Mutational analysis of a minibinder designed against FrlR

The target was the DNA-binding transcriptional regulator FrlR from Bacillota, possibly a single domain of it, with the sequence: MVGIFDDKTFSSISTRLNASGINSYSKVINKSTFNGYSSISSKLNIPKDKEIFSLTRQRLNQNKEIIALEYFYTPKNLFPDIAEYDFSRVSLYDYMQKKNLKPSFFDRKLTIIPASNSLAEMLNVKKNHFVYCFEFIGFSKENQIVEYTKSYIDTSKIKFEYTLTK

The starting design was a 72-residue minibinder: MIENDEDTIATVQDPETGDYLVFREKEDRIVIYRYRENEDGEDELIEEINLGPGNEFTLPSHPDFRVSVEED

All structures and mutational effects were predicted by computation, and none was measured experimentally.

The first mutant, E27D, was predicted to impair binding severely. The binder's loop residue E27 had only grazed target L164 and K166, and the shorter aspartate grazed L164 alone. Binder R66 gained a salt bridge to target E161, but T11 and Q13 in the first strand lost their backbone hydrogen bonds to target I112. Weakened strand pairing may have been the cost, although the contacts did not show how a loop mutation caused it.

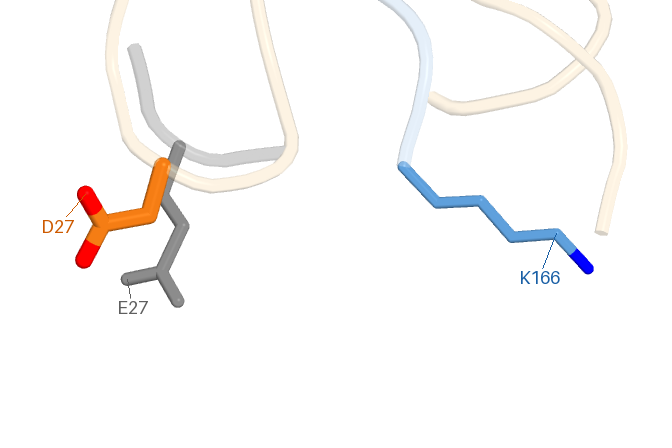
Binder mutation E27D near target K166, with the old side chain in gray, the new one in orange and target residues in blue. In every panel, a dashed line is a polar contact in that particular model; the description keeps to bonds found in a majority of the models.

With E25R, in the binder's second strand, predicted binding was essentially unchanged. Glutamate had hydrogen-bonded to target Y162 and rested against Y162 and L164. Arginine kept the hydrogen bond and the L164 contact and added a salt bridge to target D7, while binder I2 lost some contacts. A long polar side chain of either charge apparently suited this site, but the starting design remained the parent sequence.

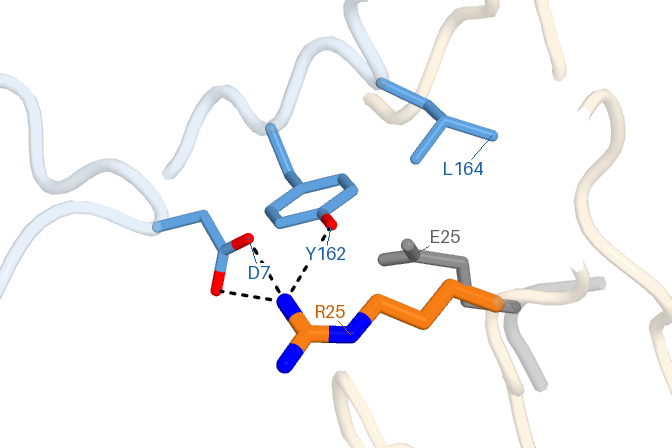
E25R with target D7, Y162 and L164.

E25L, at the same position, was predicted to be highly deleterious, and the binder could no longer be placed reliably on the target. Leucine cannot form a side-chain hydrogen bond to target Y162, which suggested that hydrophobic contact alone was insufficient here.

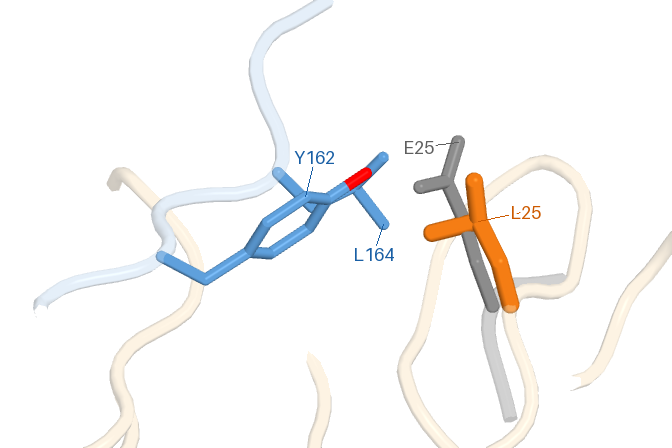
E25L overlaid on the parent's pose, with target Y162 and L164.

The modelled interaction also became far weaker with E70M. Near the binder's C-terminus, E70 had paired its backbone with target L164, touched T165 and hydrogen-bonded to the backbone of K166. The mutant had no dependable binding mode, perhaps because a hydrophobic side chain was ill suited to the polar end of the target chain.

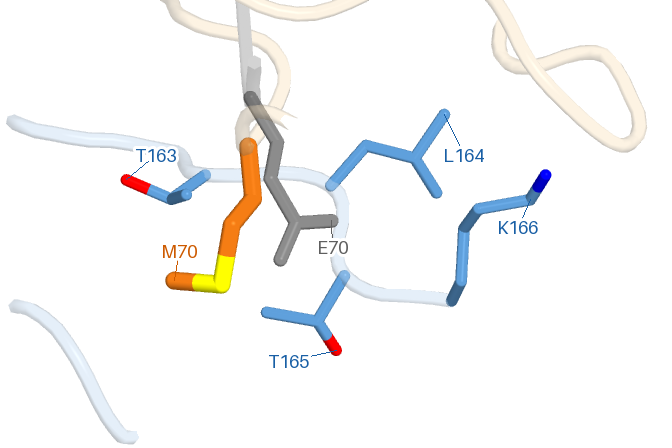
E70M with target residues T163 to K166.

D28Q was predicted to be harmful. Both aspartate and glutamine at this loop position merely brushed target L164, while binder I2 lost contact with target K109, E135 and I137. The local contacts offered no explanation for the decline.

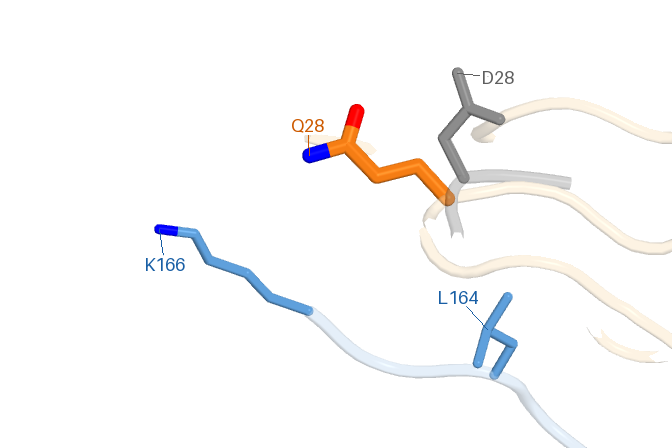
D28Q with target L164 and K166.

Predicted binding was greatly reduced by I30Y. In the binder's third strand, I30 had made a hydrophobic contact with target L164. With tyrosine, no convincing complex was obtained, possibly because the large ring and its hydroxyl did not fit a space suited to a compact aliphatic group.

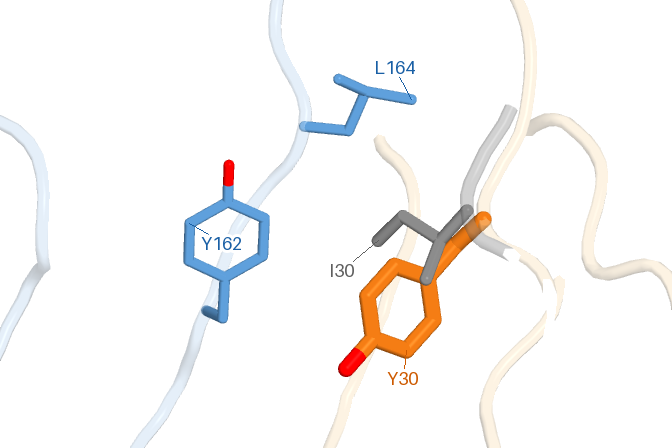
I30Y with target Y162 and L164.

The double mutant I2L/Q13E was predicted to improve binding. In the N-terminal loop, leucine kept the isoleucine's contacts with target R108, K109, E135 and I137, gave up F136, and reached K43 and D107. In the first strand, E13 behaved like the glutamine, bonding through its backbone to target I112 and lying against P114. Binder D64 also gained contact with target T155, and R66 formed a salt bridge with target E161. Leucine may have fitted better among the long target side chains, but neither mutation was tested alone. Both were carried into the new parent sequence.

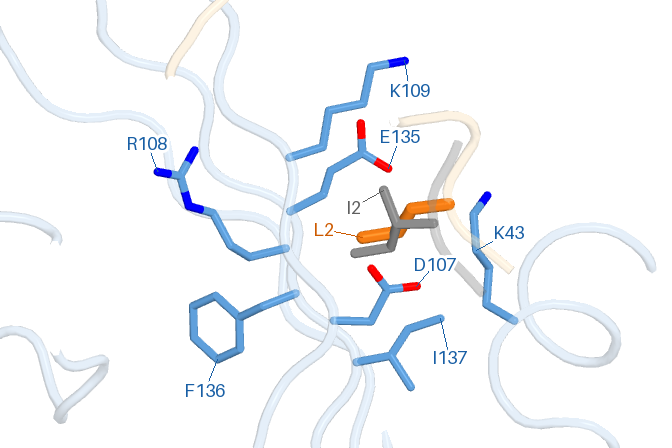
I2L with target K43, D107 to K109 and E135 to I137.

On this background, E70F was predicted to be very harmful. The parent's glutamate had paired with the backbone of target L164 and touched T165, whereas the mutant could not be docked with any certainty. As with methionine, a bulky nonpolar group seemed unsuitable at this edge of the interface.

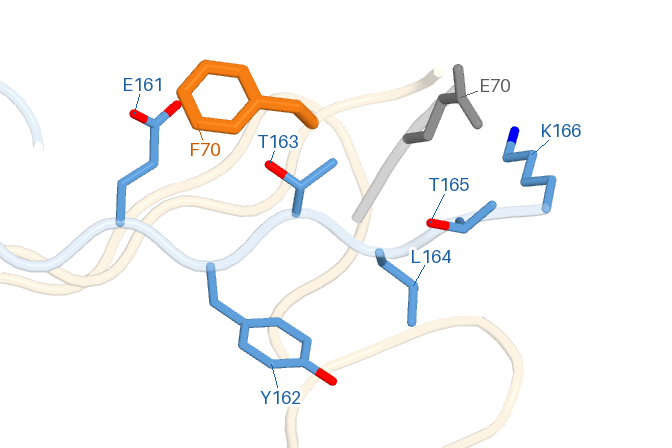
E70F with target residues E161 to K166.

E25M was predicted to impair binding greatly, and its position on the target was left unresolved. Methionine is long and flexible like glutamate but is a poor hydrogen-bond partner. Together with the leucine mutant, it pointed to a need for a polar group facing target Y162.

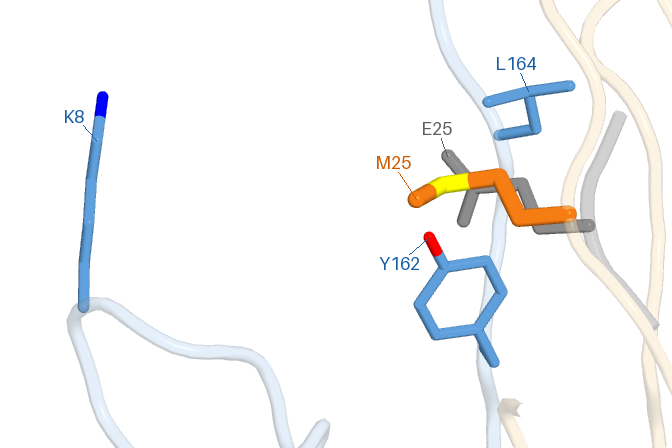
E25M with target K8, Y162 and L164.

The modelled interaction weakened with P15I. Proline, in the loop after the binder's first strand, had rested against target F130, and isoleucine touched both F130 and P114. However, binder I9 lost a backbone hydrogen bond to target R108. Proline's rigidity may have helped to position the preceding strand, and the added contact evidently did not compensate.

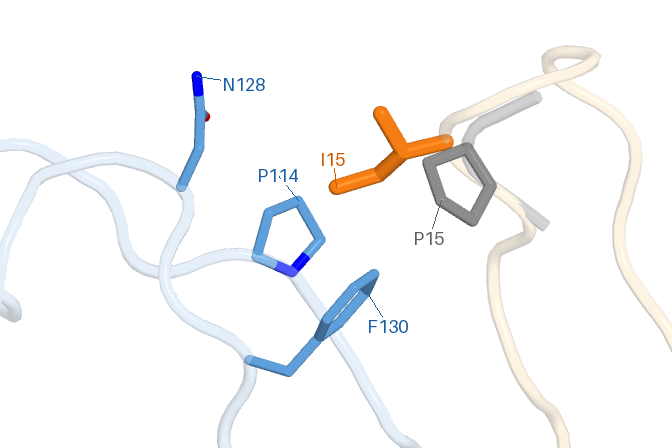
P15I with target P114, N128 and F130.

The combination of L2M and A10V was predicted to be deleterious. Methionine kept no stable hold on the target patch around K109 and I137 that leucine had occupied, and nearby binder N4 lost its contacts with target R108 and K109. In the first strand, valine retained the alanine's contact with target L110 and added F160, while binder E25 lost its close fit against target Y162. Release of the N-terminal loop was a plausible cause, but the two mutations could not be judged separately.

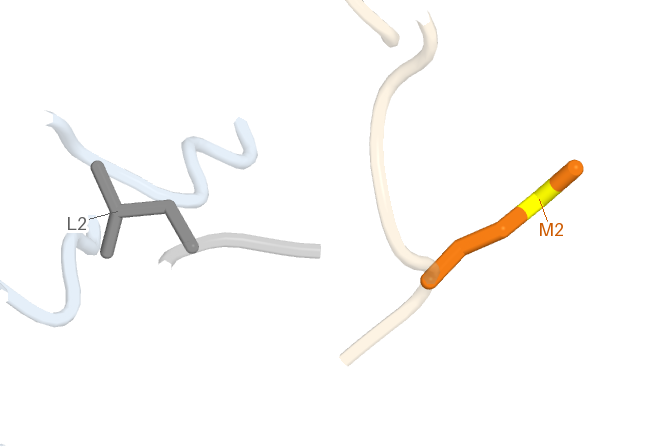
L2M with the parent binder overlaid on the mutant's pose, where no target residue was near enough to be drawn.

D64W was predicted to be beneficial. The aspartate, in the loop before the binder's last strand, had made backbone hydrogen bonds to target Y132 and F160 and touched T155 and K159. Tryptophan preserved all of these and also lay against target I112, F130 and Y132. Its broad ring probably covered a hydrophobic, aromatic surface that the small charged residue had left unused. This mutant became the parent sequence.

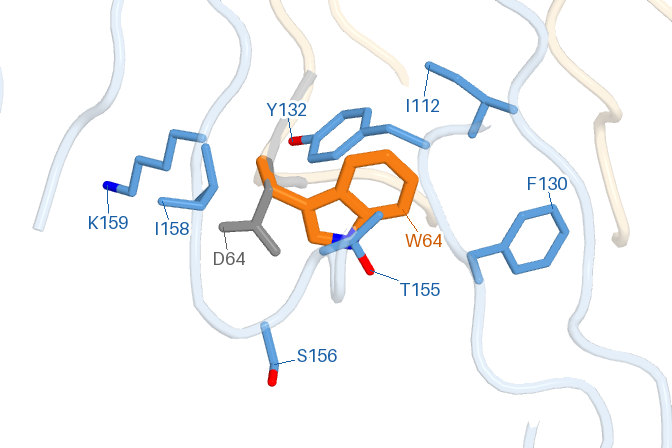
D64W with target residues including I112, F130, Y132, T155 and K159.

Predicted binding was improved by D28L, which was also carried forward. Like the aspartate, leucine made only glancing contact with target L164, and binder E70 lost a hydrogen bond to the backbone of target K166. The contacts did not explain the gain. Removal of the negative charge was unlikely to be the whole reason, since glutamine here had been unfavorable in an earlier parent.

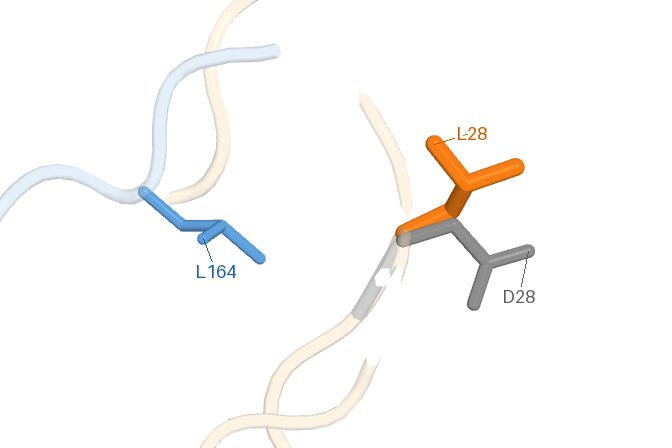
D28L with target L164.

F65N was predicted to be strongly deleterious. In the binder's last strand, F65 had sat against target I112 and F160, bridging the two target strands with which the binder paired. No reliable complex was modelled with asparagine, which was presumably too small and polar to replace the ring in this hydrophobic cluster.

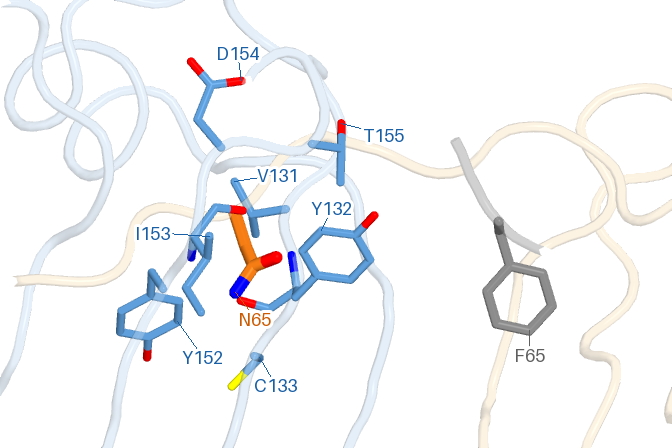
F65N overlaid on the parent's pose, with target V131 to C133 and Y152 to T155.

The conservative mutation E25Q reduced predicted binding. In this parent, E25 formed a salt bridge with target K8 in addition to its contacts with Y162 and L164. Glutamine kept the hydrogen bond to Y162 and the L164 contact, but lost the salt bridge and the close fit against Y162. New hydrogen bonds from binder L2 to target D107 and from binder E70 to target K166 did not make up the difference. Across the mutants at position 25, a polar group appeared necessary to hold the pose, and a charge able to pair with target K8 or D7 appeared to add to it.

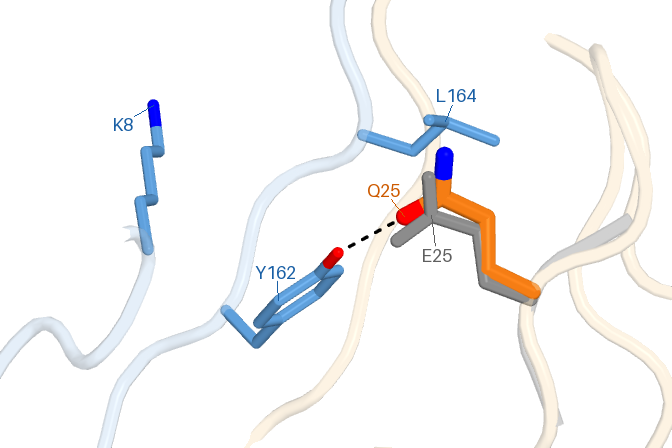
E25Q with target K8, Y162 and L164.

With A10G and E70Q together, the modelled interaction became much weaker. Glycine retained little of the alanine's contact with target L110, and binder E13 lost contact with target F130. Q70 kept the glutamate's backbone pairing with target L164 and its contact with T165. Glycine may have loosened the first strand, as it often does in sheets, but the loss of charge at position 70 could also have contributed.

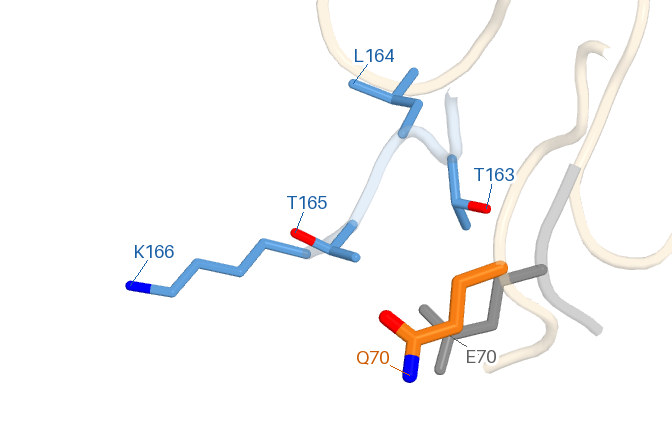
E70Q with target residues T163 to K166.

M1G was predicted to be very harmful. The binder's N-terminal methionine had leaned against target F139, and without its side chain no trustworthy binding mode emerged. This hydrophobic contact may have secured the N-terminal loop, although so large an effect was hard to explain from that alone.

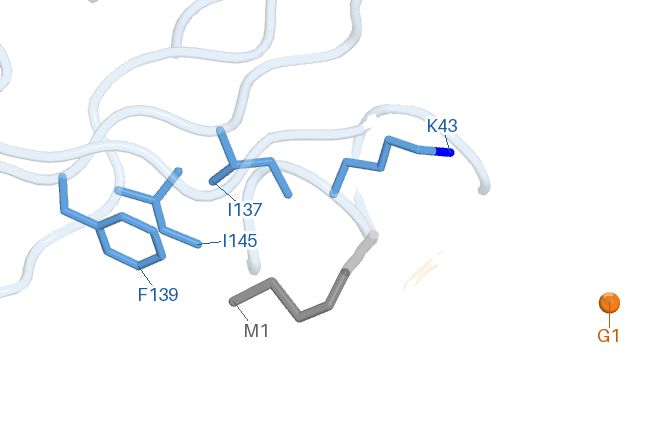
M1G overlaid on the parent's pose, with target K43, I137, F139 and I145.

The best design overall carried I2L, Q13E, D28L and D64W. It was predicted to bind far better than the starting design, and its interface was modelled with confidence. Its sequence was: MLENDEDTIATVEDPETGDYLVFREKELRIVIYRYRENEDGEDELIEEINLGPGNEFTLPSHPWFRVSVEED

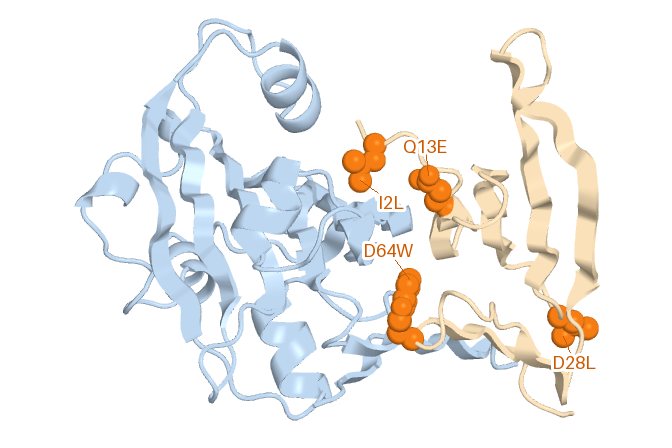
The final complex, with the target in pale blue, the binder in pale orange and the side chains that differ from the start as orange spheres.

The predictions favored a binder that paired with two target strands, using the backbones of T11 and E13 against target L110 and I112, and those of W64, R66, S68 and E70 against target F160, Y162 and L164. Hydrophobic side chains completed this framework: a large aromatic at binder position 64 for target I112, F130 and Y132, phenylalanine at 65 for target I112 and F160, and a compact aliphatic residue at 30 for target Y162 and L164. At the N-terminus, the models favored methionine at position 1 beside target F139 and leucine at 2 near target K109 and I137, although leucine was introduced only together with Q13E.

Binder position 25 was best served by a long, charged side chain able to hydrogen-bond to target Y162. The predictions also favored keeping P15, E27 and E70, and preferred leucine at 28 for reasons that remained unclear. They argued against hydrophobic residues at 25 or 70, a bulky ring at 30, a small polar residue at 65, and glycine at 1 or, less certainly, at 10.